# Shaping a minibinder for the head-to-tail stopper

The binder covers a surface of the head-to-tail stopper built from strands and their adjoining loops. Aromatic rings and valines lie along the strands, with charged side chains nearby.

Target sequence: MLFYDTPGGMSLTIRRRNPPVKDDNGVSVPQNDSLIPKTGCHAESQRPAETETQITVDTEIMWFFLPVDADTRAITTRDAIDFDDRTFELRGPRVIERDVDGAEVQVWCVGEWKLI

Starting minibinder: SKEEIIEKLRNVKNLRELHKVFRDNPIDNDLEILRAIVEAMRKYGADLEFIAFFLKEILKVDEEKKKEVMEEAEKEQ

Predicted complex (target, then binder):
């Protein structure tokens, strides 16, 4: 079995959730999300830990692998990934993956989508 | 086997290979397996905050065992 042997087959969108900014009167104004499309990405489902009594069928957990650039370095836990017509809320901080020589290889993050 | 899983974890070359180990093998609450997971994740750039989240929320590891491996990892910093 080959391990991620084709770069860049998938597209997804970083949903950057911008903090409020203050106007000239010091009032905090909410900001719209910034949508940042990225190509060269990979997404793969993470199967939840199996138990006999519970199946977590109302959620999906995805591993996302993105190219390293200024947009992906800036990912925070406040952001989300739009993929396959779903919005996956990021869980935990993003990781800049490094190879054994320390070179940056890609950005990794984990997202969760819940059925209501 | 436990020994095979630990060997796979020690030999991953990146986080994508680590994901494959989780996908293809049952991961239980064995401390030696968990230590190998923490070592692999740290080697490839995950910090302790991410690792604690991952053990708790993704792998659903027992809190006592999570606490033990995380305390060990903190001492190595």
């Amino acid at each position: 079995m080959l391990f991620y042997d084709t770069p860049g087959g998938m597209s997804l969108t970083i949903r950057r959730r911008n903090p409020p900014v203050k106007d000239d009167n010091g009032v905090s104004v909410p900001q719209n999300d910034s949508l940042i499309p990225k190509t060269g990405c990979h997404a793969e489902s993470q199967r939840p830990a199996e138990t006999e009594t519970q199946i977590t069928v109302d959620t999906e957990i995805m591993w996302f692998f993105l190219p390293v650039d200024a947009d992906t370095r800036a990912i925070t836990t406040r952001d989300a990934i739009d993929f396959d017509d779903r919005t996956f809320e990021l869980r935990g901080p993003r990781v800049i993956e490094r190879d054994v020589d320390g070179a940056e290889v890609q950005v990794w993050c984990v997202g969760e989508w819940k059925l209501i | 086997s436990k020994e095979e899983i630990i060997e796979k974890l020690r030999n991953v070359k990146n986080l994508r290979e680590l994901h494959k180990v989780f996908r293809d093998n049952p991961i239980d609450n064995d401390l030696e397996i968990l230590r190998a997971i923490v070592e692999a994740m740290r080697k490839y750039g995950a910090d302790l905050e991410f690792i604690a989240f991952f053990l708790k929320e993704i792998l659903k590891v027992d809190e006592e065992k999570k606490k033990e491996v995380m305390e060990e990892a903190e001492k190595e910093q």

Every structure and binding outcome here is a computer prediction, not a measurement. Mutations are always in the binder, and each candidate is built on the running best, initially the starting design.

## Lysine in place of Leu15, phenylalanine of His19, glutamate of Lys43, methionine of Phe50

Leu15 and Phe50 rest against target Trp108, His19 hydrogen-bonds to target Ser45 and Gln46, and Lys43 has no steady partner. Is this candidate predicted to enhance binding?

Result: No, predicted binding is reduced. No reliable pose emerges, and no single mutation can be blamed.

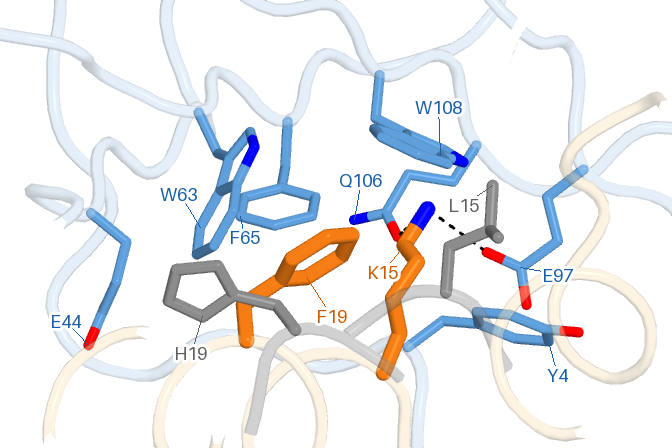
Lysine in place of Leu15 and phenylalanine of His19 near target Trp63 and Trp108, with old side chains gray, new ones orange and target residues blue. Dashes in these pictures mark polar contacts in a single prediction; some don't hold up in repeat predictions, and the text doesn't count them.

## Valine in place of Leu15

Leu15 touches target Glu97 and Trp108, with a backbone hydrogen bond to Glu97. Does valine bring stronger predicted binding?

Result: No, modelled binding roughly matches the running best, so leucine stays. Valine keeps those contacts and adds target Trp63 and Phe65, but packing lost at binder Met41, Phe50 and Phe53 may offset this.

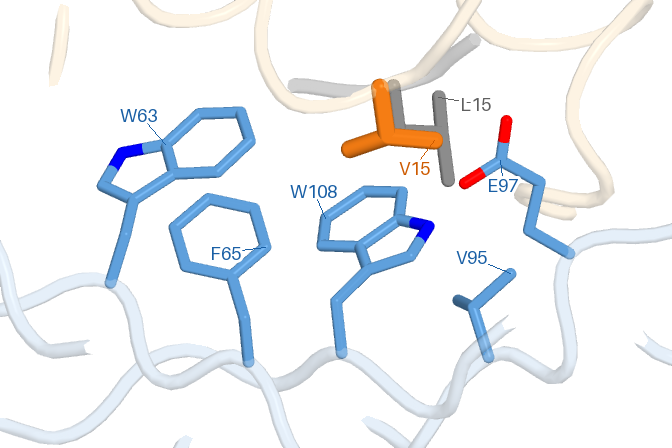
Valine in place of Leu15, beside target Trp63, Phe65, Glu97 and Trp108.

## Valine in place of Arg16, arginine of His19, isoleucine of Lys20, methionine of Ala46

Arg16 meets target Phe3 and Phe65, and His19 target Glu44 and Trp63. Lys20 grazes target Phe3, and Ala46 target Val95. Where does this candidate stand in predicted binding?

Result: Behind the running best. Without a dependable pose, the cause remains open.

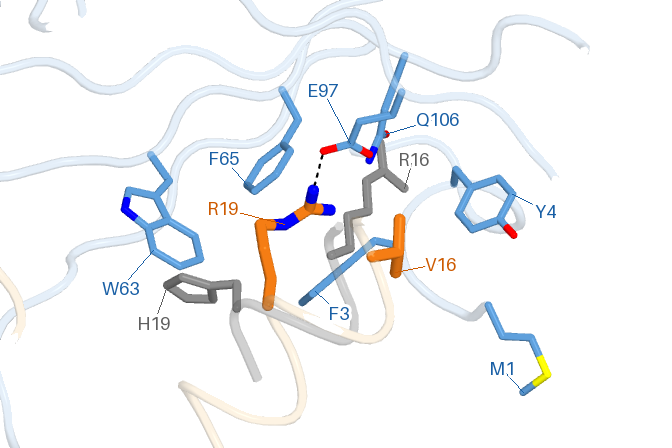
Arginine in place of His19 and valine of Arg16, near target Phe3, Trp63 and Phe65.

## Alanine in place of Phe50

Phe50, in helix 4, lies against target Pro93, Val95 and Trp108. What is alanine's impact on predicted binding strength?

Result: Predicted strength increases, and alanine is kept. It only brushes target Pro93 and Val95, while binder Phe53 gains contact with that proline. Removing the bulky ring may let the helix settle better.

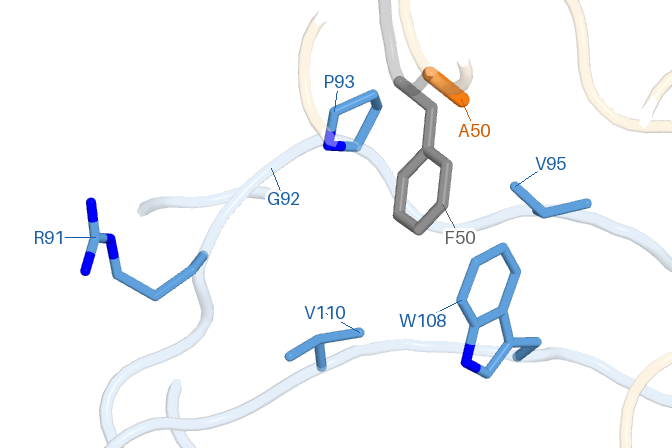
Alanine in place of Phe50, facing target Pro93, Val95 and Trp108.

## Serine in place of Ile58

Ile58, also in helix 4, now just skims target Gln46 and Val110. Is this candidate expected to bind less well than the running best?

Result: Yes, far less well in the prediction, with no trustworthy pose. Such light contacts do not explain the loss; perhaps isoleucine's hydrophobic bulk supports the binder's own fold.

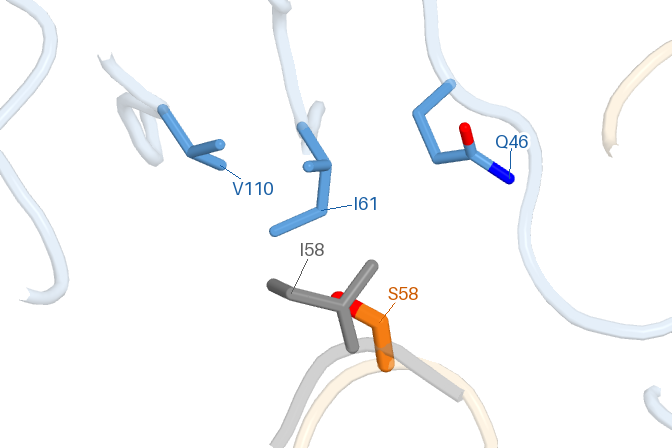
Serine in place of Ile58, overlaid on the earlier pose near target Gln46, Ile61 and Val110.

## Tryptophan in place of Phe53

Phe53 covers the target loop of Arg91, Gly92 and Pro93. Does this candidate outperform the running best in modelled binding?

Result: Yes, it is predicted to outperform, and tryptophan is carried forward. The larger ring still covers the loop and also reaches target Val110, probably burying more nonpolar surface.

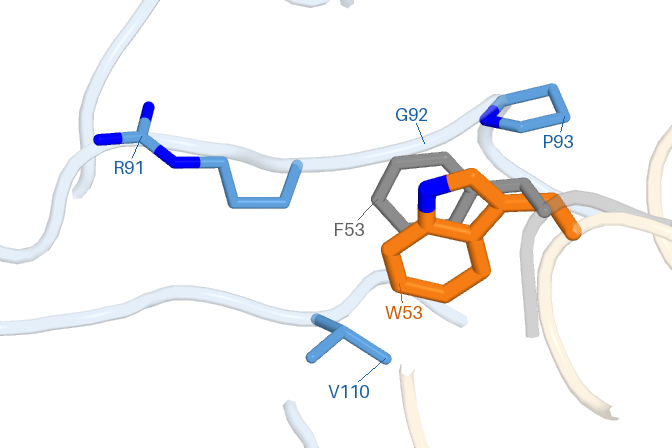
Tryptophan in place of Phe53, with target Arg91, Gly92, Pro93 and Val110.

## Tryptophan in place of Leu15, methionine of Arg16, tyrosine of His19, phenylalanine of Ala46

Leu15 touches target Trp108, and Ala46 target Val95. Target Glu44 now forms a salt bridge with binder Arg16 and a hydrogen bond with binder His19. Do these mutations enhance predicted binding?

Result: No, they greatly reduce it, leaving no convincing pose. Crowding by larger rings and the lost charge pair are both plausible causes.

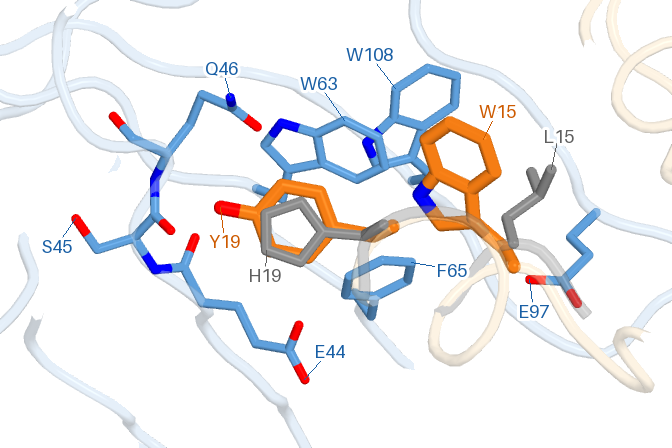
Tryptophan in place of Leu15 and tyrosine of His19, overlaid on the earlier pose near target Glu44, Trp63 and Trp108.

## Phenylalanine in place of Ala50 and Trp53, alanine of Lys75, glutamine of Glu76

Ala50 brushes target Pro93 and Val95, and Trp53 spans the target's loop and Val110. Lys75 and Glu76 lack steady partners. Does stronger predicted binding follow?

Result: No, predicted binding weakens sharply. Phe50 touches more of the target, but Phe53 loses target Pro93 and Val110. Undoing the earlier gains is the likely cause, though the other mutations may contribute.

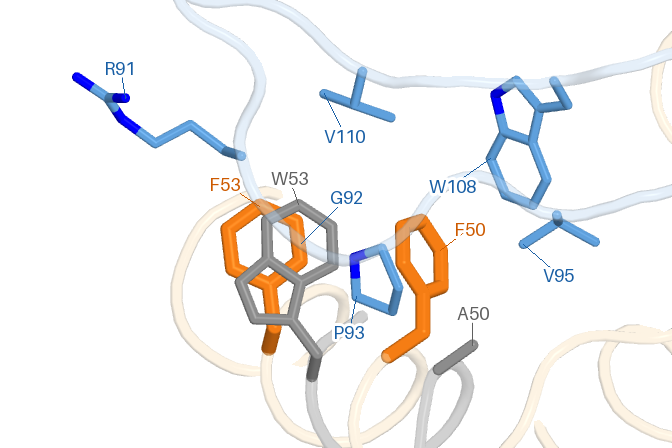
Phenylalanine in place of Ala50 and Trp53, near target Pro93, Trp108 and Val110.

## Histidine in place of Leu15, tyrosine of Arg16, phenylalanine of Met41, valine of Trp53

Leu15 and Met41 contact target Trp108, Arg16 pairs with target Glu44, and Trp53 covers target Pro93. Where does predicted binding stand now?

Result: Far behind the running best, with the pose uncertain. Losing the broad ring may matter, but its effect is not isolated.

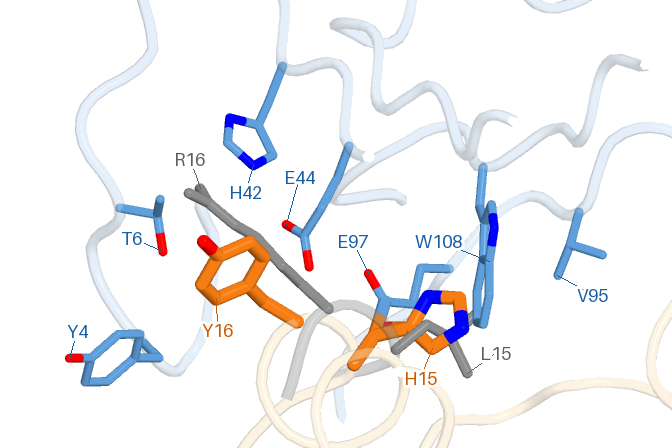
Tyrosine in place of Arg16 and histidine of Leu15, near target Glu44, Glu97 and Trp108.

## Leucine in place of Phe22, lysine of Pro26, histidine of Lys66

Phe22, in helix 2, leans on target Trp63; the others make no lasting target contact. How is computed binding strength affected?

Result: Computed strength increases, and all three mutations stay. Leu22 scarcely reaches target Trp63 and the others remain unengaged, so the contacts leave the gain unexplained.

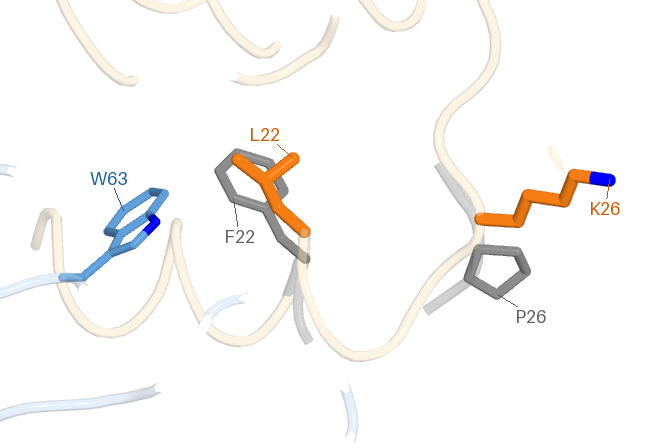
Leucine in place of Phe22 and lysine of Pro26, with target Trp63.

## Leucine in place of Met41

Met41, in helix 3, sits against target Trp108. Is this candidate predicted to bind less well?

Result: No, about as well in the model, and methionine remains. Leucine meets the same ring, suggesting that either nonpolar side chain serves. Binder Lys20 gains a salt bridge to target Glu44 without evident net benefit.

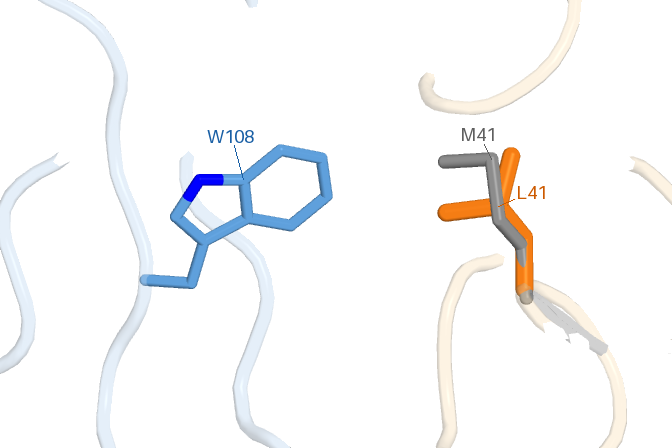
Leucine in place of Met41, beside target Trp108.

## Arginine in place of His19, isoleucine of Leu34, serine of Glu39, valine of Ile51

His19 hydrogen-bonds to target Glu44 and Gln46 and touches target Trp63; the others have no consistent target contact. Is this candidate predicted to outperform the running best?

Result: Yes, it outperforms in modelled binding, and all four mutations are kept. The pose shifts: Arg19 lies against target Trp63, Phe65 and Trp108 and forms a salt bridge with target Glu97. Binder Tyr44 gains target Asp99, while binder Leu15 loses its backbone hydrogen bond and binder Arg16 leaves target His42.

Arginine's flat, positive tip plausibly suits aromatic rings beside an acid. Yet it shares the credit here, and the same mutation appeared in an earlier losing candidate, so context seems to matter.

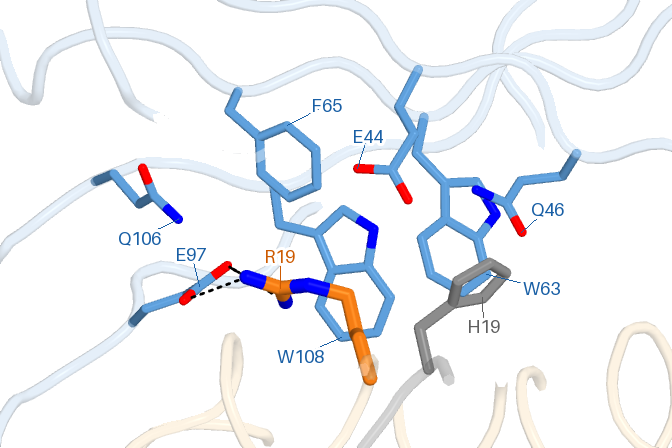
Arginine in place of His19, among target Trp63, Phe65, Glu97 and Trp108.

## Lysine in place of Glu49 and Ile58, arginine of Lys60

Glu49 rests on target Pro93, Ile58 grazes target Trp63, and Lys60 has no steady partner. Is predicted binding enhanced?

Result: No, it is greatly reduced, and no pose is reliable. The earlier serine result makes losing Ile58 a suspect, although the charge reversal could also contribute.

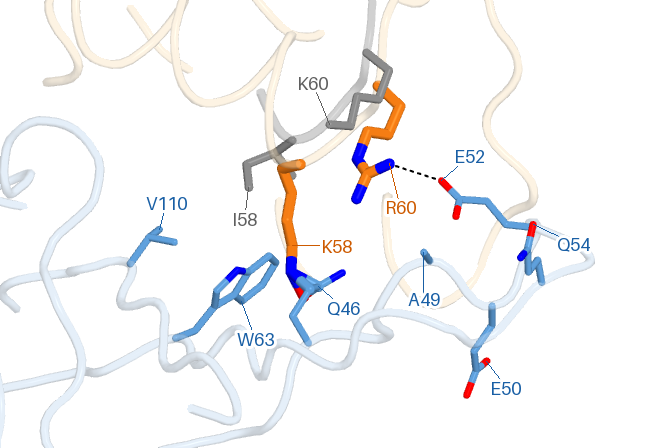
Lysine in place of Ile58 and arginine of Lys60, near target Gln46, Trp63 and Val110.

## Histidine in place of Arg16, phenylalanine of Met41, tyrosine of Ala50

Arg16 now touches target Asp5, Met41 skims target Trp108, and Ala50 meets target Pro93. Do these mutations bring stronger modelled binding?

Result: No, modelled binding weakens greatly, without a clear pose. A ring at binder position 50 may again crowd the interface, though the mutations cannot be separated.

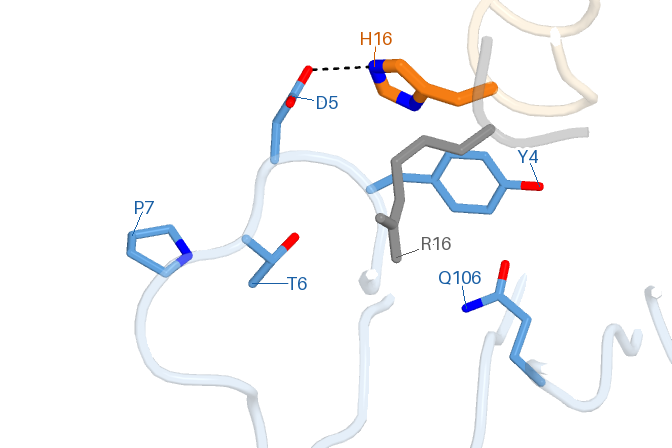
Histidine in place of Arg16, near target Tyr4, Asp5 and Thr6.

## Phenylalanine in place of Trp53

Trp53 spans target Arg91, Gly92, Pro93 and Val110. Where does this candidate stand in predicted binding?

Result: Far behind the running best. Phenylalanine loses target Pro93 and Val110, although binder Met41 regains packing against target Trp108. This isolated reversal suggests that tryptophan's reach matters.

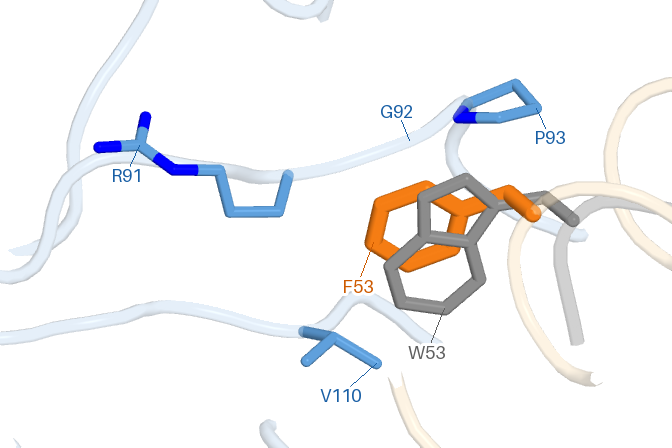
Phenylalanine in place of Trp53, with target Arg91, Gly92, Pro93 and Val110.

## Methionine in place of Arg19

Arg19 engages the target's aromatic cluster and Glu97. What is methionine's impact on expected binding strength?

Result: Expected strength decreases. Methionine touches target Glu44 and Trp63 but forms no salt bridge, and binder Tyr44 loses target Asp99 and Val100. Length without charge appears insufficient.

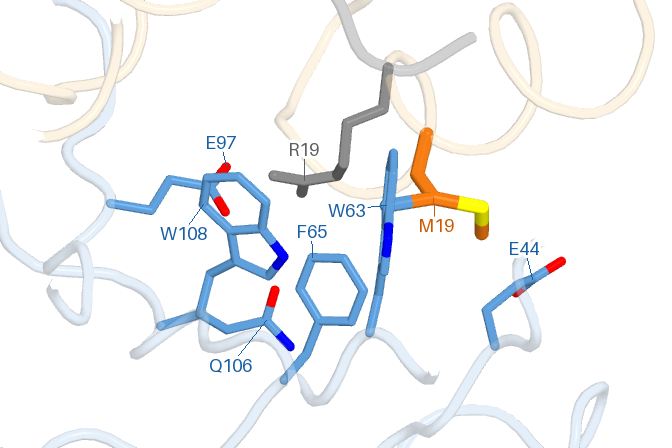
Methionine in place of Arg19, near target Glu44, Trp63 and Glu97.

## Glycine in place of Lys13 and Arg19, isoleucine of Ala46

Lys13 touches target Val100, Arg19 the target's aromatics and Glu97, and Ala46 target Val95. Is this candidate predicted to bind less well?

Result: Yes, far less well, in a shifted model pose. Ile46 adds target Trp108, but Gly13 loses contact and Gly19 only grazes target Gln46 and Trp63. The missing side chains probably contribute, and glycine may also loosen helix 2.

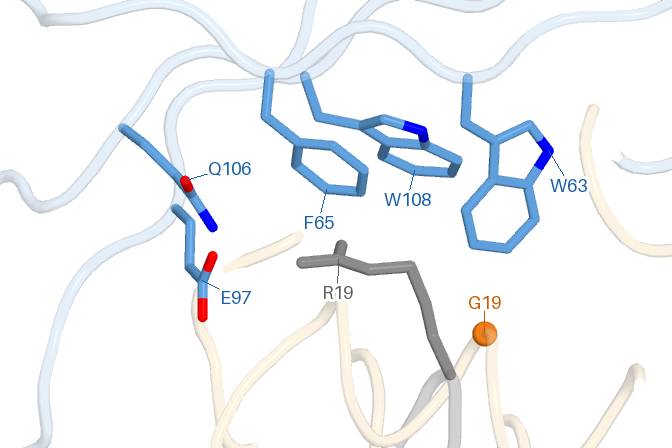
Glycine in place of Arg19, near target Trp63, Phe65, Glu97 and Trp108.

## Serine in place of Arg19

Arg19 reaches across target Trp63, Phe65 and Trp108 to target Glu97. Does serine outperform it in predicted binding?

Result: No, it is predicted to underperform. Serine hydrogen-bonds to target Glu44 and touches target Trp63. The pose shifts and binder Leu15 recovers its backbone hydrogen bond, apparently too little to replace arginine's contacts.

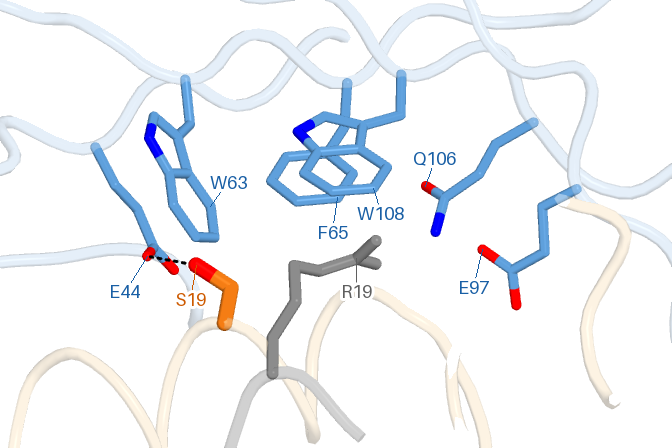
Serine in place of Arg19, near target Glu44, Trp63 and Glu97.

## What does this target want from a binder?

The overall best is the candidate that introduces Arg19, Ile34, Ser39 and Val51 into a binder already carrying Ala50, Trp53, Leu22, Lys26 and His66. Its predicted binding is far better than the starting design's, and its interface is confidently modelled.

Final sequence: SKEEIIEKLRNVKNLRELRKVLRDNKIDNDLEIIRAIVSAMRKYGADLEAVAWFLKEILKVDEEKHKEVMEEAEKEQ

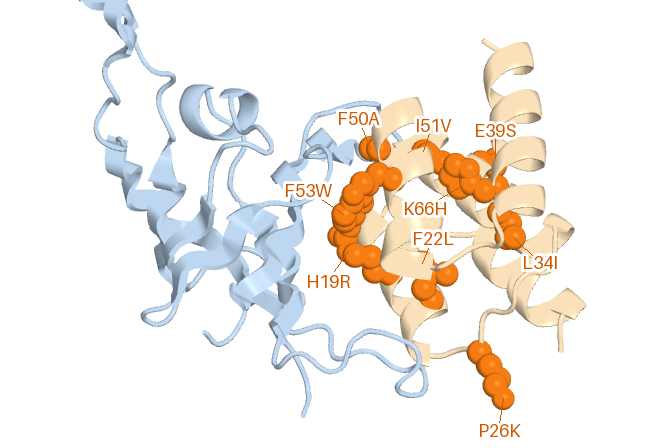
The whole final complex, with the target pale blue, the binder pale orange and side chains that differ from the start as orange spheres.

The predictions favor a broad ring beside a small side chain on binder helix 4: Trp53 stretching from the target's Arg91–Pro93 loop to its Val110, with Ala50 apparently leaving room. On helix 2, in the final setting, they favor Arg19, which engages both the target's aromatic cluster and its Glu97.

Around these, binder Leu15 and Phe54 supply nonpolar contact with target Trp108, and binder Ala46 meets target Val95. Binder Tyr44 touches target Asp99 and Val100 and makes a backbone hydrogen bond with target Arg98.

The predictions argue against bulk at binder position 50, a smaller ring at 53, and methionine or serine at 19. They also disfavor a polar replacement for binder Ile58, a reminder that a residue can matter even when it hardly touches the target.